# Editing a nanobody against ribosomal protein uL24

A glutamate sits in a loop near the C-terminus of uL24, a protein of the large ribosomal subunit from *Francisella tularensis* subsp. *holarctica*. It follows a serine, an asparagine and a glycine, so it offers a binder a negative charge beside a stretch of small, mostly polar residues.

Target sequence: MNRLKKGDDVIVIAGKDKGRRGVVKSFAKGGSLVLVEGINIVKKHIKPNPNRGIEGGVVEKELPVDASNVAIFNPATEKADRVGYKFVDEKKVRYFKSNGELVDL

Starting nanobody (VHH): EVQLLESGGGEVQPGGSLRLSCAASGFTISNYPMSWYRQAPGKQREWVSHINVDGSTFYAESVKGRFTISRDNAKNTLYLQMSSLRAEDTAVYYCARVLRRRNSYTKVWGQGTLVTVKP

In silico complex, binder last:
């Protein structure tokens, strides 16, 4: 069972975006990278290509970050938290380690 | 009507102890996760302690080993036993009933009780 899932509210715990929050959009490289809304935004220069109708310019693009630099966000404690696993009605679920509340509804 | 009433606050010397109470009405306290929060002057409210429906207890690092959350289901009352109090524990303490919603927690709050740890 994965620590993070698409749709999770997460917080960056390391690097230049440390302290910023966002929602997990997707995963890359077998789950080692995670794309988080509003995180790791870079400016990309798009080269003009008149033959293809591409005007060029500067655009902002979200890039994935290392999954180890991101933690689940606990809305009750309002801090980064760790994920534990337990069985509820024979179904494996994630819980917040700081206050024992379920991550999954 | 759901109501929470905190009591037991007061002035205490460093190293002292207090027990806060939170009398609940309009619901059965054992059916909901319950928490204590505190707000020091000029600061944001912070989470202190939590008790789940199953009775499991949890604490913020700043109070671990010094505070104990408990409940008395017959009296429908939540408690926070505070010991080894420090100046940084001075705050208004709130109990809260916690209800999980989709991506958030909805909380019903009491009015708070003031704890002052004097130098």
């Amino acid at each position: 069972m994965n620590r993070l899932k698409k749709g999770d509210d997460v917080i960056v715990i390391a690097g230049k975006d440390k302290g910023r929050r966002g929602v997990v959009k997707s995963f890359a490289k077998g789950g080692s990278l995670v794309l988080v809304e509003g995180i790791n935004i870079v400016k990309k220069h798009i080269k003009p290509n008149p033959n293809r109708g591409i005007e060029g310019g500067v655009v902002e693009k979200e890039l994935p970050v290392d999954a180890s630099n991101v933690a689940i966000f606990n809305p009750a404690t309002e801090k980064a938290d760790r994920v534990g696993y337990k069985f509820v009605d024979e179904k494996k679920v994630r819980y917040f380690k700081s206050n024992g509340e379920l991550v999954d509804l | 009507e759901v109501q929470l009433l905190e009591s037991g606050g007061g002035e205490v010397q460093p190293g002292g102890s207090l027990r806060l109470s939170c009398a609940a009405s309009g619901f059965t306290i054992s059916n909901y996760p319950m928490s204590w929060y505190r707000q020091a002057p000029g600061k944001q409210r912070e989470w202190v302690s939590h008790i789940n429906v199953d009775g499991s207890t949890f604490y913020a690092e700043s109070v671990k080993g010094r505070f104990t959350i408990s409940r008395d289901n017959a009296k429908n009352t939540l408690y926070l036993q505070m010991s080894s109090l420090r100046a940084e524990d001075t705050a208004v303490y709130y109990c809260a009933r916690v209800l999980r919603r989709r991506n958030s927690y909805t909380k019903v709050w009491g009015q708070g009780t003031l704890v002052t740890v004097k130098p």

None of these binders has been made or assayed, and all structures and outcomes are computed. Numbering is sequential along each chain and follows no antibody scheme.

That glutamate is the target's Glu101. At the start, binder Pro33 rests against it and binder His50 hydrogen-bonds to it. Framework residues Tyr37 and Trp47 meet a second target loop at Ala76 and Thr77.

Each design edits the best binder so far, called the parent. Below, residues belong to the binder unless marked as the target's.

## Tyrosine in place of Phe58, phenylalanine in place of Arg100

Phe58 in CDR2 lies against target Asn99 and Gly100. Arg100 in CDR3 hydrogen-bonds to the backbone of target Leu102 and Val103 and touches target Leu105. How do the new rings fare?

Result: The design comes out behind in the prediction, with no reliable placement on the target. Phenylalanine cannot make arginine's side-chain hydrogen bonds, though either edit could be responsible.

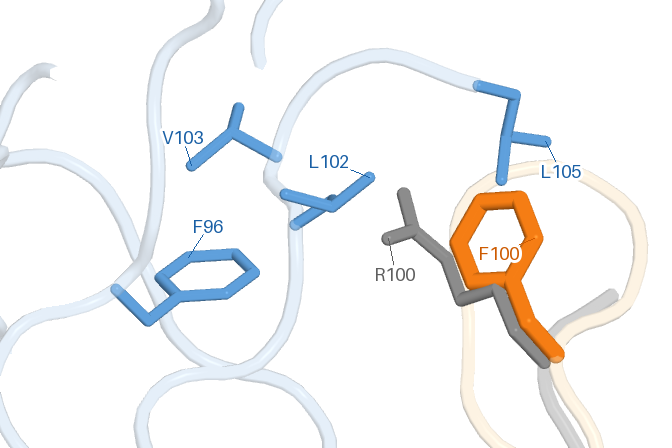
Phenylalanine in place of Arg100, laid onto the parent's pose, with the old side chain gray, the new one orange and target Phe96, Leu102, Val103 and Leu105 blue. The close-ups each come from a single predicted structure, whose polar contacts are dashed; some don't hold up in repeat predictions, and the text doesn't count them.

## Glycine in place of Ser56, arginine in place of Asn103

Neither Ser56 in CDR2 nor Asn103 in CDR3 keeps a steady contact with the target. Does changing them matter?

Result: This pair comes out ahead in the prediction and becomes the parent. Arg103 touches target Gly7 and hydrogen-bonds to its backbone, plausibly because arginine reaches farther. Gly56 makes no steady contact, but its contribution cannot be separated out.

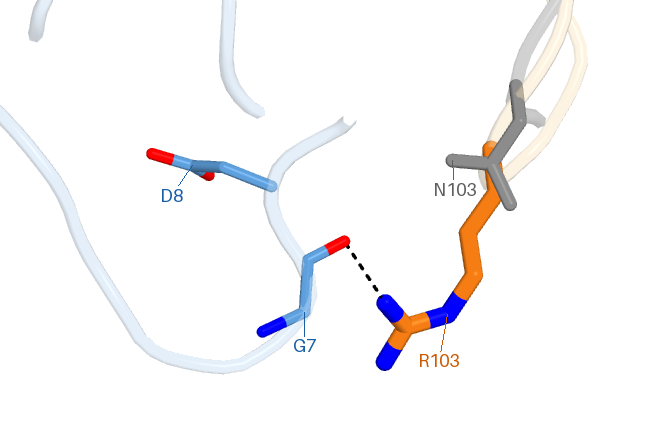
Arginine in place of Asn103, with target Gly7 and Asp8.

## Arginine in place of Pro33, serine in place of Lys107

Pro33 in CDR1 rests on target Glu101. Lys107 in CDR3 forms a salt bridge with target Glu78, touches target Ala76 and hydrogen-bonds to the backbone of target Pro75. What happens when a positive charge moves between loops?

Result: The prediction puts it far behind, without a dependable pose. Serine cannot keep the salt bridge, and arginine may crowd the space that proline fills.

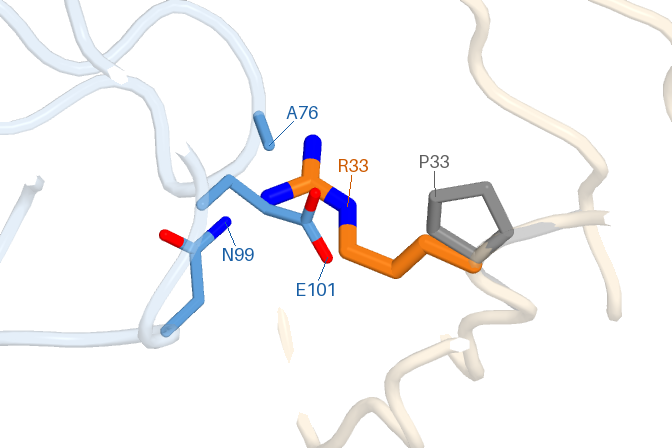
Arginine in place of Pro33, laid onto the parent's pose, with target Ala76, Asn99 and Glu101.

## Serine in place of Asn31, histidine in place of Phe58

Asn31 in CDR1 has no lasting contact, while Phe58 now covers target Ser98, Asn99 and Gly100. How does a smaller, polar ring do there?

Result: The design comes out ahead in the prediction, and both edits carry forward. His58 stays against target Ser98 and Asn99 and hydrogen-bonds to the latter's backbone. Asn52 also gains hydrogen bonds to that backbone and to target Glu101. Histidine seems to suit this polar loop, although Ser31 may contribute.

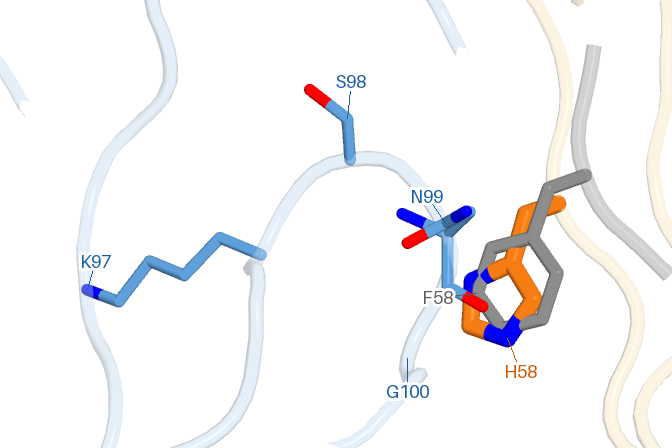
Histidine in place of Phe58, with target Ser98, Asn99 and Gly100.

## Histidine in place of Asn52

Asn52 in CDR2 now hydrogen-bonds to both target Glu101 and the backbone of target Asn99. Can histidine do that job?

Result: It comes out far behind in the prediction, and the binder's position becomes uncertain. The bulkier ring probably cannot put its polar atoms where the amide does.

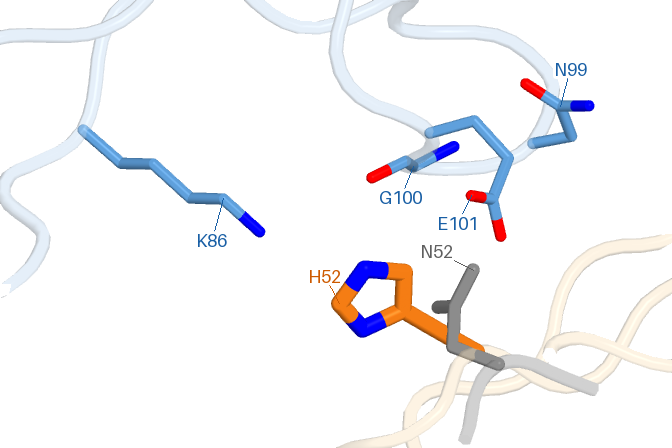
Histidine in place of Asn52, with target Asn99, Gly100 and Glu101.

## Arginine in place of Ser104, glutamate in place of Tyr105

In CDR3, Ser104 grazes target Pro75, and Tyr105 lies across target Pro75, Ala76 and Glu101. What do two new charges bring?

Result: In the prediction, this design falls behind. Arg104 finds no steady partner. Glu105 still touches target Pro75 and Ala76, bonding to the latter's backbone, and Arg100 gains a bond to the backbone of target Leu102. However, Lys107 loses its salt bridge, which may outweigh those gains.

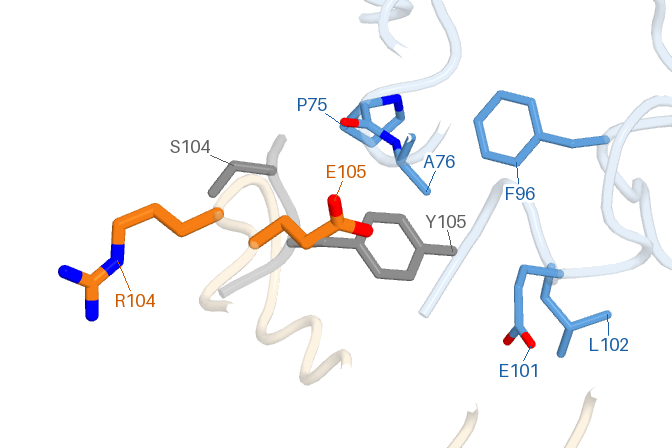
Glutamate in place of Tyr105 and arginine in place of Ser104, with target Pro75, Ala76 and Glu101.

## Valine in place of Pro33, leucine in place of Arg103

Pro33 meets target Glu101, and in this parent Arg103 leans on target Val23. Do branched hydrophobic side chains suit these spots?

Result: Together they come out far behind in the prediction, with no convincing pose. Losing either proline's rigidity or arginine's polar tip could explain it.

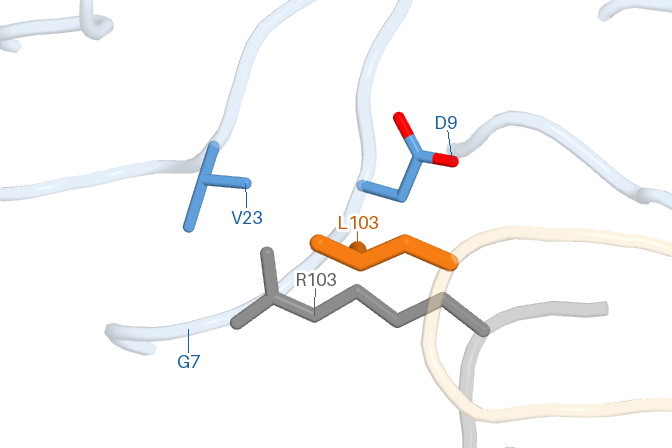
Leucine in place of Arg103, with target Gly7, Asp9 and Val23.

## Serine in place of Asn52, leucine in place of Arg102

Asn52 links target Asn99 and Glu101, whereas Arg102 in CDR3 only brushes target Leu105. What do shorter side chains do?

Result: The design lands behind in the prediction. Leu102 brushes the same residue, while Ser52 hardly reaches target Glu101. Serine is probably too short to keep asparagine's hydrogen bonds.

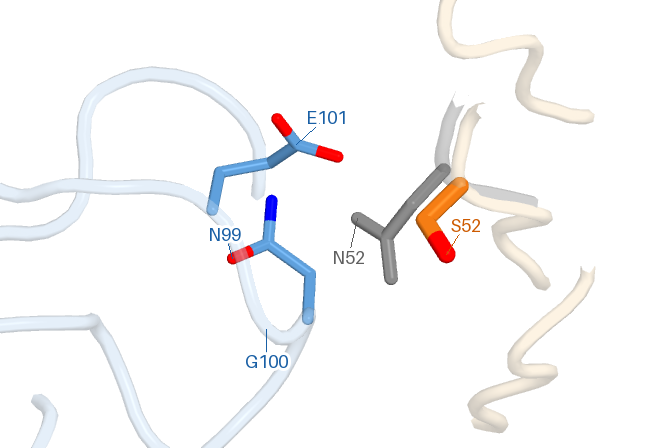
Serine in place of Asn52, with target Asn99, Gly100 and Glu101.

## Serine in place of Lys107

Lys107 pairs with target Glu78. How does this edit behave alone?

Result: Far behind the parent is where the prediction puts it, with no trustworthy pose. This isolates the lysine's importance, most likely through its salt bridge.

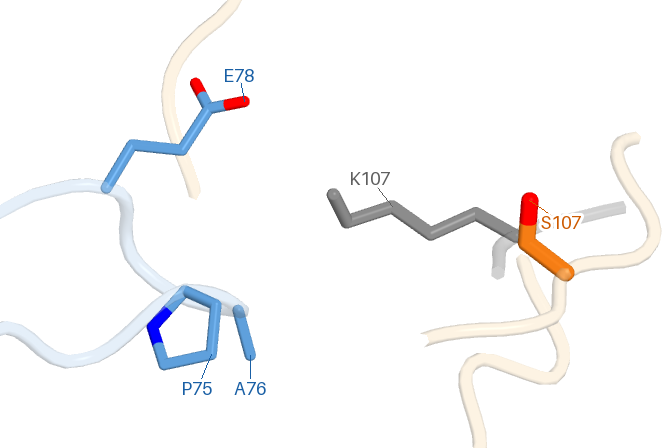
Serine in place of Lys107, with target Pro75, Ala76 and Glu78.

## Aspartate in place of Gly56, tyrosine in place of His58

Gly56 has no steady partner, and His58 sits on target Ser98 and Asn99 with a backbone hydrogen bond. What follows from adding an acid and a larger ring?

Result: The pair comes out behind in the prediction. Asp56 makes no lasting contact. Tyr58 covers target Ser98 through Gly100 without the hydrogen bond, and Asn52 loses both of its own. This suggests that positions 52 and 58 work together.

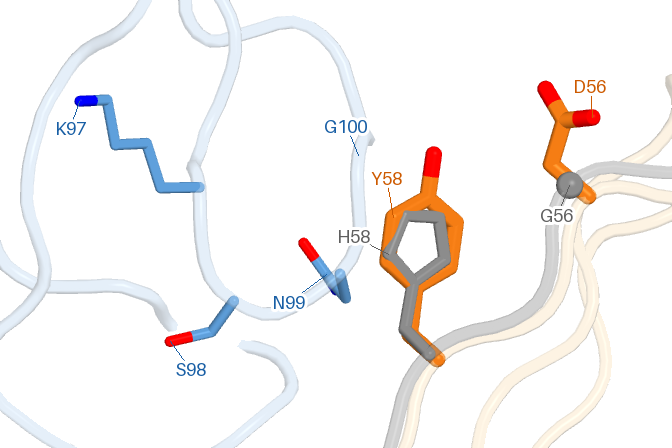
Tyrosine in place of His58 and aspartate in place of Gly56, with target Ser98, Asn99 and Gly100.

## Tyrosine in place of Arg101, asparagine in place of Tyr105

Arg101 skims target Leu105, while Tyr105 contacts target Pro75, Ala76 and Glu101. Can CDR3 carry its tyrosine elsewhere?

Result: This design comes out far behind in the prediction and cannot be placed with confidence. Losing the broad ring at 105 is a plausible cause, but the edit at 101 may also matter.

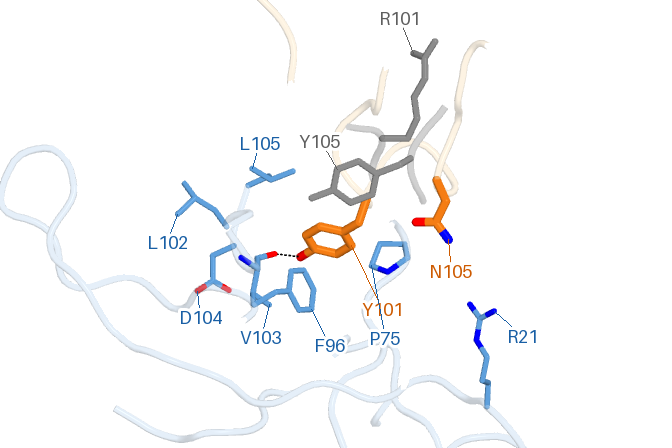
Asparagine in place of Tyr105 and tyrosine in place of Arg101, with target Pro75, Phe96 and Leu105.

## Histidine in place of Pro33, arginine in place of Asn52

Both old residues contact target Glu101, and Asn52 also bonds to the backbone of target Asn99. Does the glutamate welcome an arginine nearby?

Result: The prediction leaves this pair far behind, with its pose unresolved. Two larger side chains may overfill the space, whatever the attraction between charges.

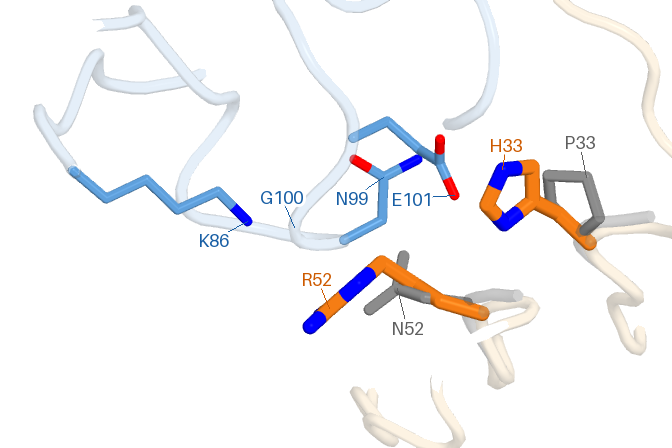
Arginine in place of Asn52 and histidine in place of Pro33, with target Asn99, Gly100 and Glu101.

## Glycine in place of Arg103, phenylalanine in place of Lys107

Arg103 touches target Val23, and Lys107 pairs with target Glu78. How does CDR3 fare with both positions neutral?

Result: It comes out far behind in the prediction, and no clear pose emerges. That fits the earlier loss of Lys107, so the effect of glycine remains unknown.

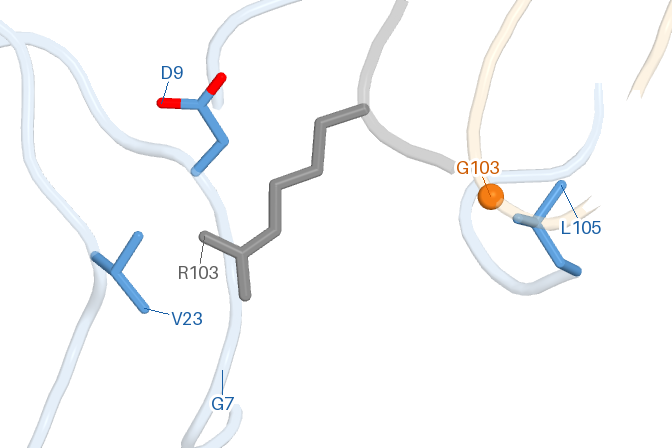
Glycine in place of Arg103, laid onto the parent's pose, with target Gly7, Asp9 and Val23.

## Tyrosine in place of Arg100

In this parent, Arg100 rests against target Leu105. Is an aromatic ring a match for that hydrophobic neighbor?

Result: Tyrosine comes out behind in the prediction. It keeps the contact with target Leu105 and adds target Pro75, so the contacts alone do not explain the outcome.

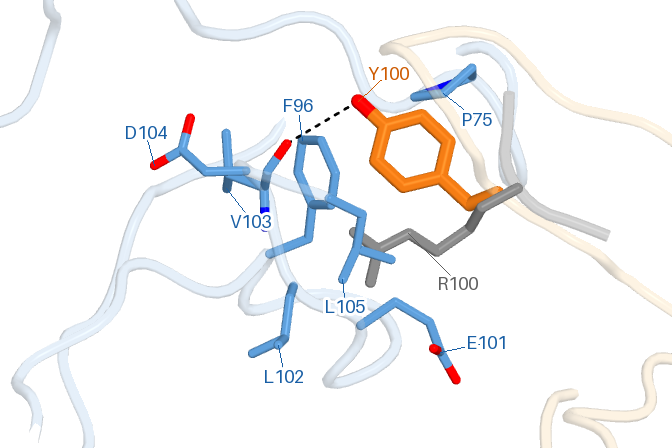
Tyrosine in place of Arg100, with target Pro75, Leu102, Val103 and Leu105.

## Valine in place of His58, isoleucine in place of Tyr105

His58 meets target Ser98 and Asn99, and Tyr105 meets target Pro75, Ala76 and Glu101. Can branched side chains stand in for both rings?

Result: The design falls far behind in the prediction, with no reliable docking position. Both replacements lack a flat face and a polar group, and either could be at fault.

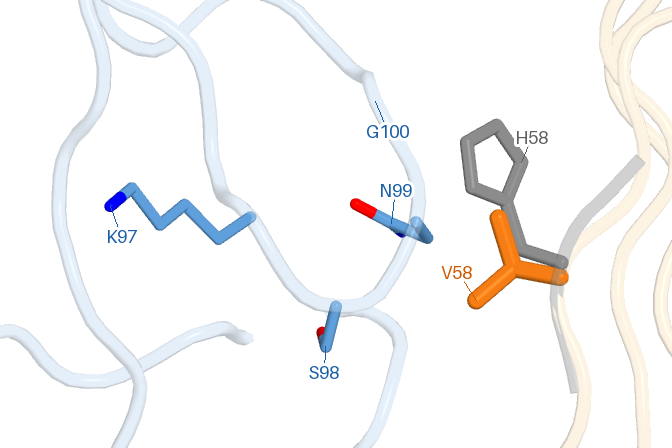
Valine in place of His58, with target Ser98, Asn99 and Gly100.

## Serine in place of His58

His58 lies against the target loop and hydrogen-bonds to the backbone of target Asn99. Does a small hydroxyl side chain serve there?

Result: In the prediction, serine comes out far behind and leaves the pose in doubt. Polarity alone seems insufficient without the ring's reach and surface.

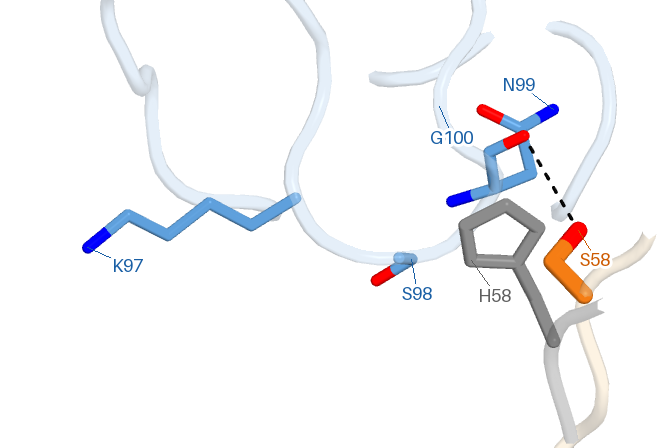
Serine in place of His58, with target Ser98, Asn99 and Gly100.

## Leucine in place of Val98

Val98, near the start of CDR3, has no steady contact with the target. What does one more carbon change?

Result: Leucine comes out ahead in the prediction and joins the parent. It reaches target Ala76, and Arg100 gains a hydrogen bond to the backbone of target Leu102. The longer side chain probably fills a gap beside the alanine's methyl group.

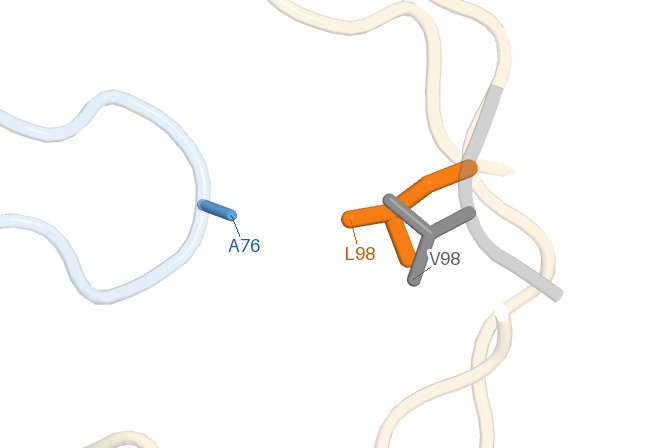
Leucine in place of Val98, with target Ala76.

## Leucine in place of Arg100

Arg100 now bonds to the backbone of target Leu102 and Val103 while touching target Leu105. How does leucine do here?

Result: This design comes out behind in the prediction. Leu100 contacts target Glu101 instead, the backbone hydrogen bonds disappear, and Leu98 loses target Ala76. Arginine may help hold this part of CDR3 in position.

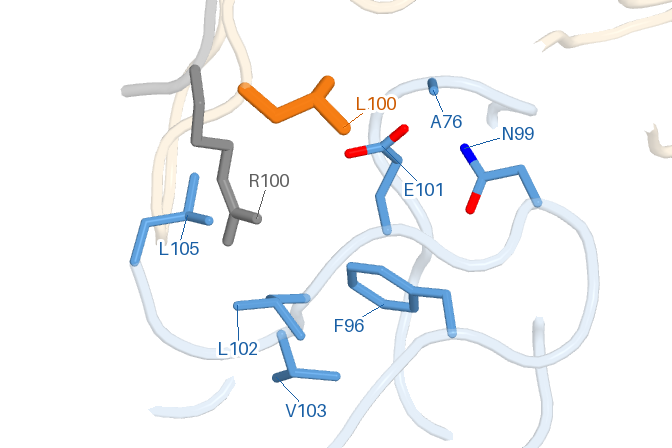
Leucine in place of Arg100, with target Ala76, Glu101, Leu102 and Val103.

## The final design

The best design has serine in place of Asn31, glycine in place of Ser56, histidine in place of Phe58, leucine in place of Val98 and arginine in place of Asn103. It comes out far ahead of the start in the prediction, and confidence in its modelled interface is moderate.

Final sequence: EVQLLESGGGEVQPGGSLRLSCAASGFTISSYPMSWYRQAPGKQREWVSHINVDGGTHYAESVKGRFTISRDNAKNTLYLQMSSLRAEDTAVYYCARLLRRRRSYTKVWGQGTLVTVKP

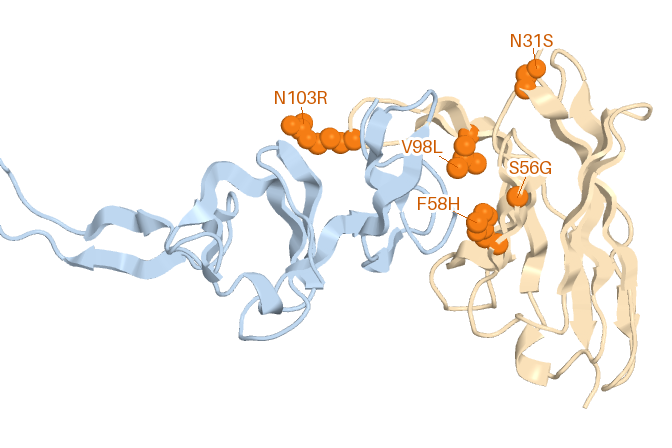
The final complex, with the target pale blue, the binder pale orange and the side chains that differ from the start as orange spheres.

## What this target wants

Along the target's loop from Ser98 to Glu101, the predictions favor closely sized polar side chains: asparagine at binder position 52 and histidine at 58, alongside Pro33 and His50.

At the target's loop from Pro75 to Glu78, they favor lysine at 107 for the salt bridge and leucine at 98 against target Ala76. Tyr105 adds a broad contact, although, like Pro33, it is only ever changed alongside another residue. The unedited framework residues Tyr37, Arg45 and Trp47 meet this loop too, with Arg45 making a second salt bridge to target Glu78.

Toward the target's C-terminus, they favor arginine at 100, which can donate hydrogen bonds to the backbone. Arg103 extends the interface to target Gly7 and Val23, though its benefit is not isolated.

The predictions argue against enlarging position 52, shrinking 58, removing the charge at 107, or putting an aromatic or aliphatic side chain at 100.